# Editing a nanobody against S23 ribosomal protein

Our target is the S23 ribosomal protein of Desulfofervidus auxilii: MAWRHLKNLKGKRNCFSINVPTFQRVNVHKEGKEEMEKGKYGQIKHFTDIEAWKLGREIRKSIYTLVKTLPNEEKYNLNSQMRRAAISTTANIAEGYGRYHYQENIQFCRQSRGSMYEMQDHLITCLDEGYITKEDYDRMYSLTKNAIRAINGYIKLLQRQQQAERERETENRK

Our starting nanobody, numbered sequentially along its chain, is: QVQLQESGGGLVQPGGSLRLSCAASGTDVSKNTMGWYRQAPGKERELVASINSDSVTRYAESVEGRFTISRDNVKNTLYLQMNSLKPEDTAMYYCRDMNSKSWGQGTQVTVSS

Modelled complex:
Amino acid sequence: MAWRHLKNLKGKRNCFSINVPTFQRVNVHKEGKEEMEKGKYGQIKHFTDIEAWKLGREIRKSIYTLVKTLPNEEKYNLNSQMRRAAISTTANIAEGYGRYHYQENIQFCRQSRGSMYEMQDHLITCLDEGYITKEDYDRMYSLTKNAIRAINGYIKLLQRQQQAERERETENRK
Amino acid sequence: QVQLQESGGGLVQPGGSLRLSCAASGTDVSKNTMGWYRQAPGKERELVASINSDSVTRYAESVEGRFTISRDNVKNTLYLQMNSLKPEDTAMYYCRDMNSKSWGQGTQVTVSS
């Protein structure tokens, strides 16, 4: 279901390099009224709106299908590690979104990015062992590359918001 | 010791069909993940189809809908039914037991008009 919707966006895949709207303000658990009041201008009103999360969801769904075809001896090795990395990709973005401090959110996003790179390593292992087709490898690699690009953009957005908050705090302490 | 012997290759016209067989000994095709691979001249060996111990299958996109992997547990034999063959399917085809990492000797499939 969800993968076919993403495949229907294949003609729109040229947007894989554009991950974060420039006007979106990320309200990361700070209950300040100004940040909540601007939520209607952004594309991000929930972690499910985050492009990196959407791409991570695609990765997670694909991995859960892919691992079903791995040899049984990989059940507690490659199979388990790939499923854990795939879950970690989306879960860390969601948890970071729920954190009060920008720096906490950024750190969870970095953990998600780490899981995206770990997945690339597992895909190389799958290809080296002959467990997946070249087409599966190329498709999954492209998904992880796009997800890494998206999480990098989201991290940059959060860093800009963090800097703006620090500047407001410094002015308020005058 | 695992031994795998492929057969059923040959020359066929485009649109034709072939059924490859892989007779196995020293391993149980029903309990292992088995695969068919192919290698065209000058190219890397690639996975074409696989079937795991739960009978879950995987196919390369280029063959999906045309090829069917199956097995006969009584004969301990793996099969690849190849329909609607194209010249691009021309290659040496290999059977593999992914658990033991054993390979067969290969059987040539040539699709030529």

All structures and effects here are computed predictions, judged at the interface rather than measured.

## 1. N52Y + T57A + K101S

We begin with N52Y + T57A + K101S, and predicted affinity is far lower. In the starting nanobody, CDR2's N52 hydrogen-bonds to the backbone of target K68, T57 grazes target T69, and CDR3's K101 pairs with target E129. The mutant cannot be placed reliably, perhaps because tyrosine is too bulky to replace asparagine.

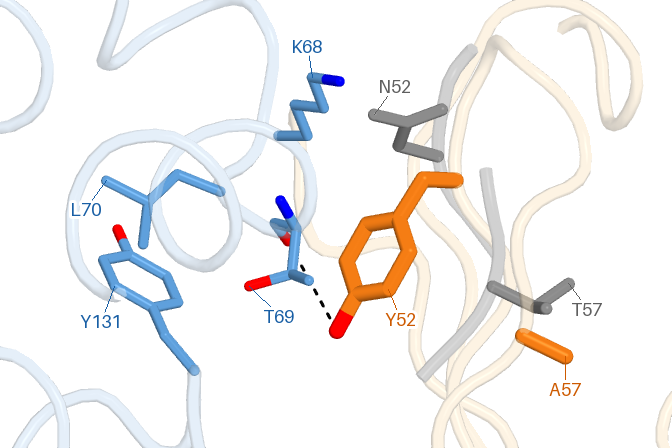
N52Y + T57A near target K68 and T69, with old side chains gray, new ones orange and target residues blue. Dashes in these pictures mark polar contacts in a single prediction; the description keeps to bonds found in a majority of the models.

## 2. R58E + R96K

With R58E + R96K, the modelled interaction gets much weaker. CDR2's R58 normally contacts target L66, T69 and I132 and forms a salt bridge with D136, while CDR3's R96 bonds to target E129's backbone. No dependable pose emerges; glutamate facing the acidic D136 is a plausible cause.

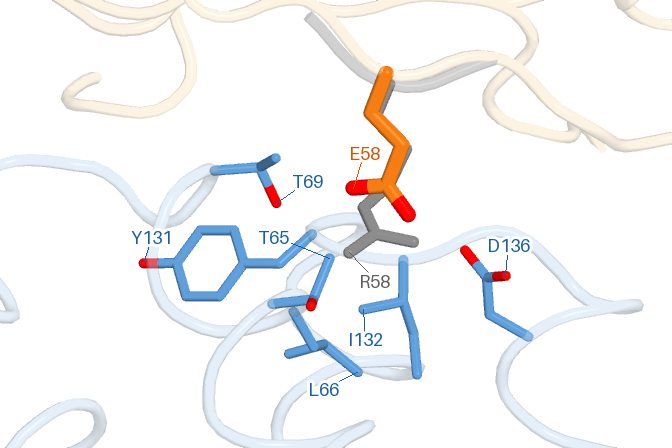
R58E, overlaid on the earlier pose, near target L66, T69 and D136.

## 3. N52L + V56Q + M98I

Next, N52L + V56Q + M98I sharply lowers predicted affinity. Leucine cannot supply N52's side-chain hydrogen bond, and we also alter V56, which rests against target K68, and M98, which covers target P71 and Y131. The new pose is too uncertain to separate these effects.

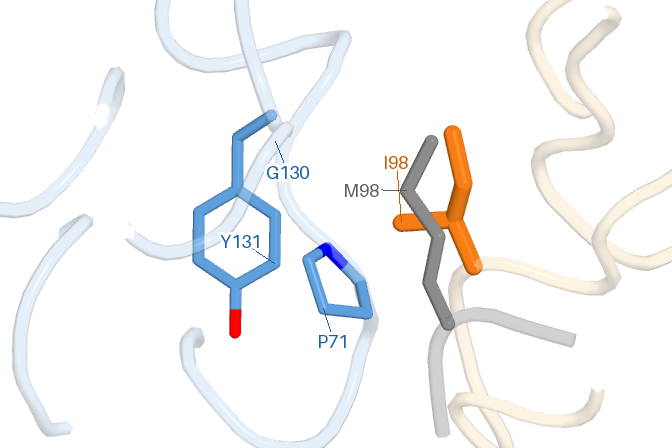
M98I beside target P71 and Y131.

## 4. T33S + R96G + N99A

T33S + R96G + N99A leaves predicted affinity about the same. In CDR1, serine preserves threonine's contact with target P71. In CDR3, glycine gives up the bond to target E129, while A99 settles against target E73. R96 therefore looks dispensable, pointing toward R58E as the trouble in mutant 2.

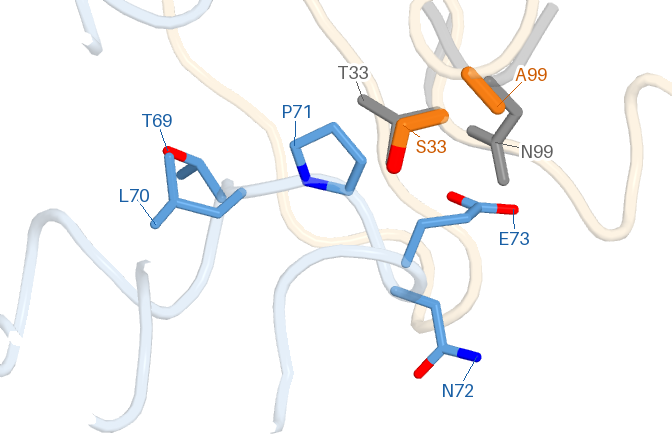
T33S + N99A near target P71 and E73.

## 5. T33H + V56T + T57I

For T33H + V56T + T57I, the modelled interaction is far weaker. The original residues lie by target P71, K68 and T69, respectively. Histidine may fit poorly against the proline, but without a trustworthy pose that remains a guess.

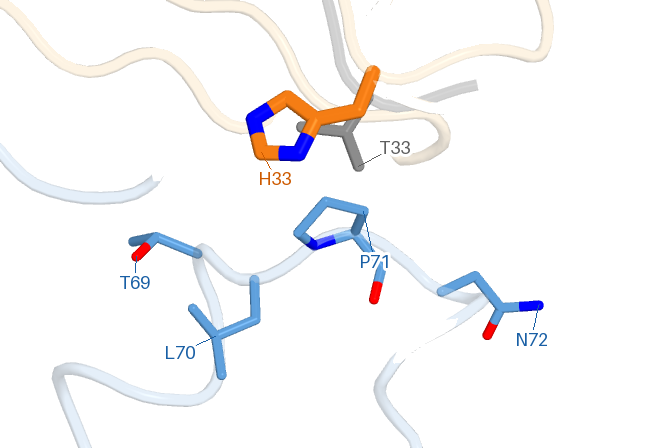
T33H beside target L70 and P71.

## 6. V56I + K101N

V56I + K101N makes little difference to predicted affinity. Isoleucine meets target K68 just as valine does. N101 loses the salt bridge to target E129, suggesting that this pair contributes little. The starting design remains the current lead.

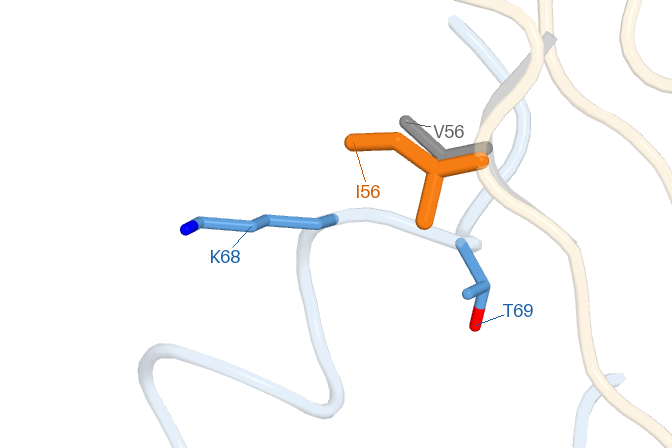
V56I beside target K68 and T69.

## 7. R58N + Y59F

With R58N + Y59F, predicted affinity is higher, and this becomes the current lead. Asparagine trades arginine's broad contacts and salt bridge for packing against target T69 and a hydrogen bond to target D136. Either ring at 59 only brushes target T133. A compact polar residue may suit position 58, although neither edit is tested alone.

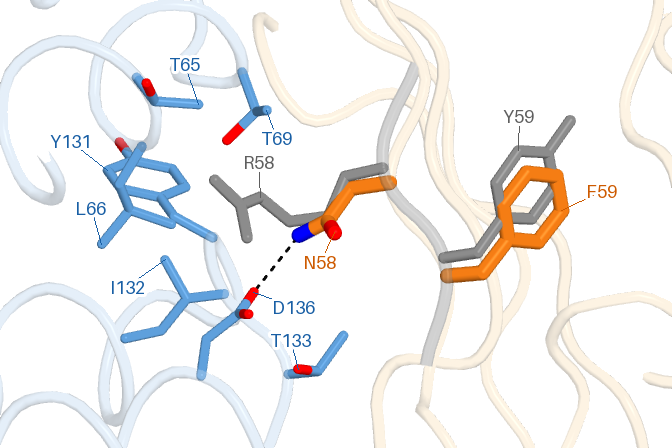
R58N + Y59F near target T69, T133 and D136.

## 8. T33F + S53Q + S100T

T33F + S53Q + S100T makes the modelled interaction much weaker. F33 extends threonine's contact with target P71 to L70 and Y131. Where CDR2's S53 bonds to target N72, glutamine reaches both that residue's backbone and E73. Position 100 makes no lasting contact either way. However, the pose moves and nanobody M98 loses target P71, which may offset those gains.

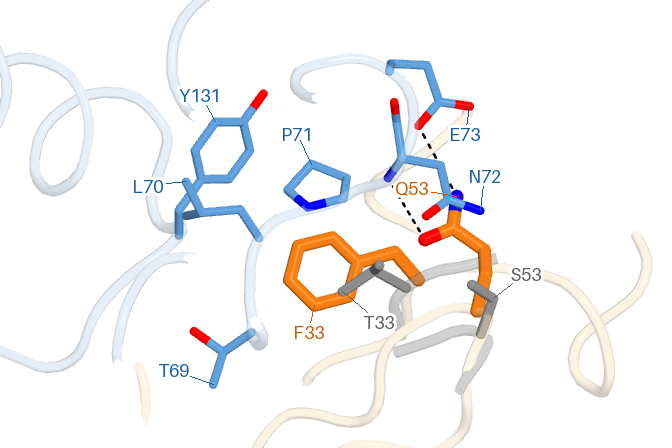
T33F + S53Q near target P71, N72, E73 and Y131.

## 9. N58G + F59Y + N99S

After N58G + F59Y + N99S, predicted affinity is much lower. Glycine loses the bond to target D136 and most contact with T69, and Y59 has no steady partner. New links from S99 to target E73 and from E61 to target R139 apparently cannot compensate. Position 58 probably needs a side chain.

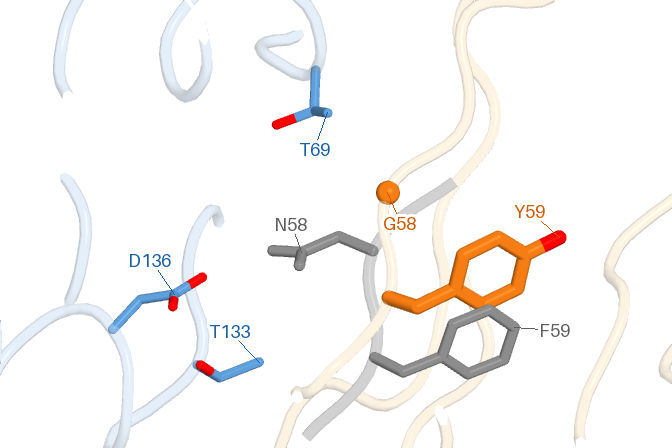
N58G + F59Y near target T69, T133 and D136.

## 10. T33F + S53Q + M98K

Now take T33F + S53Q + M98K: the modelled interaction gets stronger, and all three edits join the current lead. F33 adds target Y131 to its P71 contact, and Q53 packs against target N72 instead of bonding to it. K98 exchanges methionine's contact with target P71 for E73 and gains a hydrogen bond to Y131. The nanobody repositions, releasing target E129.

Mutant 8 shares two of these edits, so context matters. Lysine may accommodate F33 better than methionine does, though S100T is also absent here.

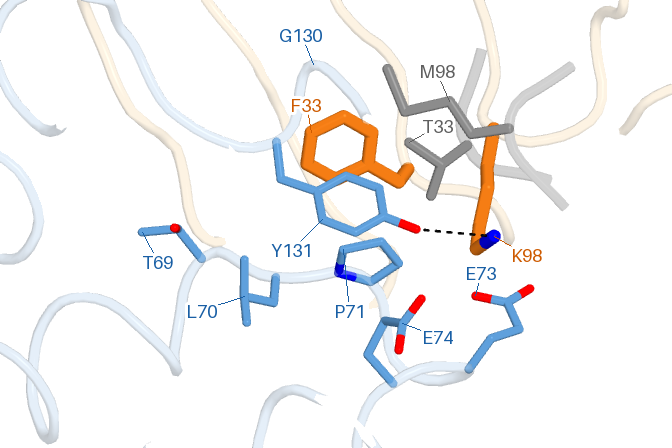
M98K + T33F near target P71, E73 and Y131.

## 11. F33E + N52Y + V56P

F33E + N52Y + V56P sends predicted affinity far lower. We put a charge where phenylalanine covers target P71 and Y131, remove the amide that bonds to the backbone of target K68 and L70, and constrain CDR2 with proline. Any of these could explain why no reliable pose appears.

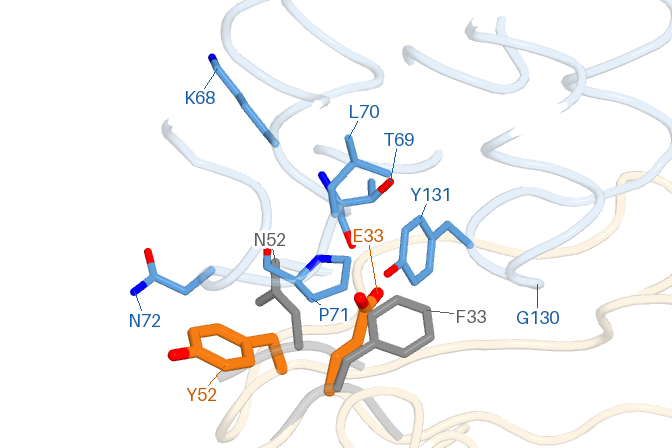
F33E + N52Y, overlaid on the earlier pose, near target K68, P71 and Y131.

## 12. D28T + F59V

D28T + F59V gives higher predicted affinity, so both edits enter the current lead. Their own contacts do not explain this: CDR1's position 28 stays without a partner, and 59 still just skims target T133. Elsewhere, F33 gains target L70 and framework S62 hydrogen-bonds to target E135, suggesting an indirect effect.

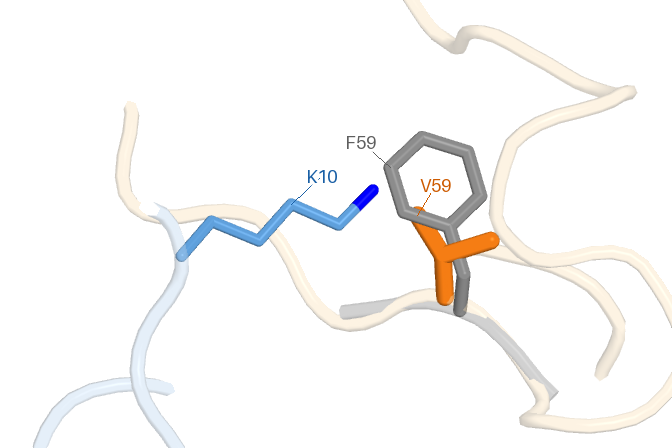
F59V shown with target K10.

## 13. N32S + N99E

With N32S + N99E, the modelled interaction is essentially unchanged, and we keep the current lead. Neither asparagine has a steady target contact. E99 approaches the like-charged target E73, and framework E64 loses its salt bridge to target K10, at no evident cost.

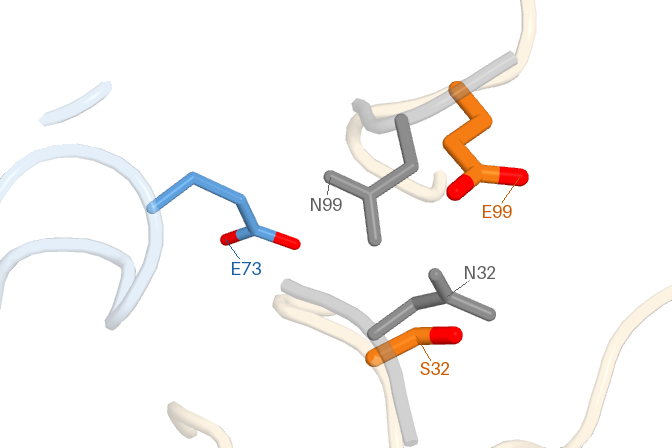
N32S + N99E shown with target E73.

## 14. K31N + D54E + N99E

K31N + D54E + N99E holds predicted affinity level and is not carried forward. Positions 31 and 99 make no persistent contact, and either acid at 54 only grazes target N72. Such peripheral sites probably tolerate variety.

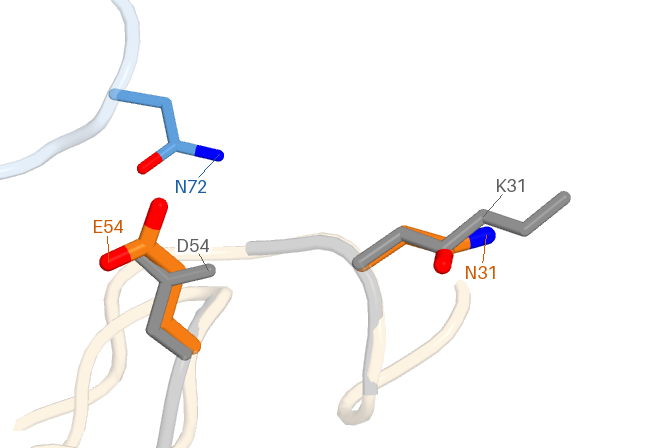
K31N + D54E shown with target N72.

## 15. S55G + V56A

S55G + V56A scarcely changes the modelled interaction, so the current lead stands. Position 55 remains without a partner, while alanine keeps valine's contact with target T69 but loses K68. As in mutants 13 and 14, E64's bridge to target K10 disappears, so it seems expendable.

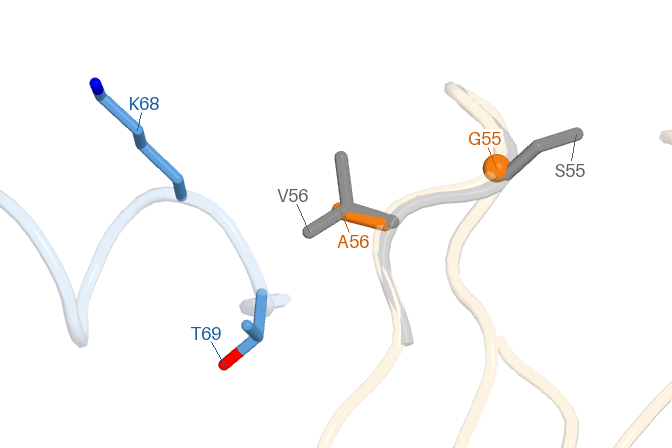
S55G + V56A near target K68 and T69.

## What the predictions favor

Our best design is mutant 12, carrying D28T + T33F + S53Q + R58N + Y59V + M98K. Its interface is confidently modelled, and its predicted affinity is far higher than at the start.

Its sequence is: QVQLQESGGGLVQPGGSLRLSCAASGTTVSKNFMGWYRQAPGKERELVASINQDSVTNVAESVEGRFTISRDNVKNTLYLQMNSLKPEDTAMYYCRDKNSKSWGQGTQVTVSS

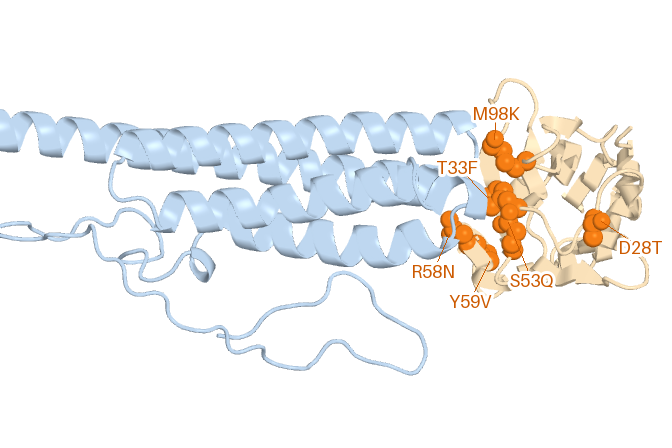
The final complex, with the target pale blue, the nanobody pale orange and changed side chains as orange spheres.

So what does this target want? The predictions favor an aromatic F33 over target L70, P71 and Y131, in combination with K98 against target Y131 and Q53 at target N72. They favor compact amides in CDR2: N52 for the target's backbone at K68 and L70, and N58 for its T69 and D136. At position 56, alanine, valine and isoleucine all serve.

The unedited framework completes the modelled interface, with Y37 at target G130, L47 and A60 around target I132 and T133, and E61 and S62 around target E135 and R139.

The predictions discourage tyrosine or leucine at 52, glutamate or glycine at 58, and histidine or glutamate at 33, although each warning comes from combined edits. They also give little reason to protect the salt bridges to target E129 and K10.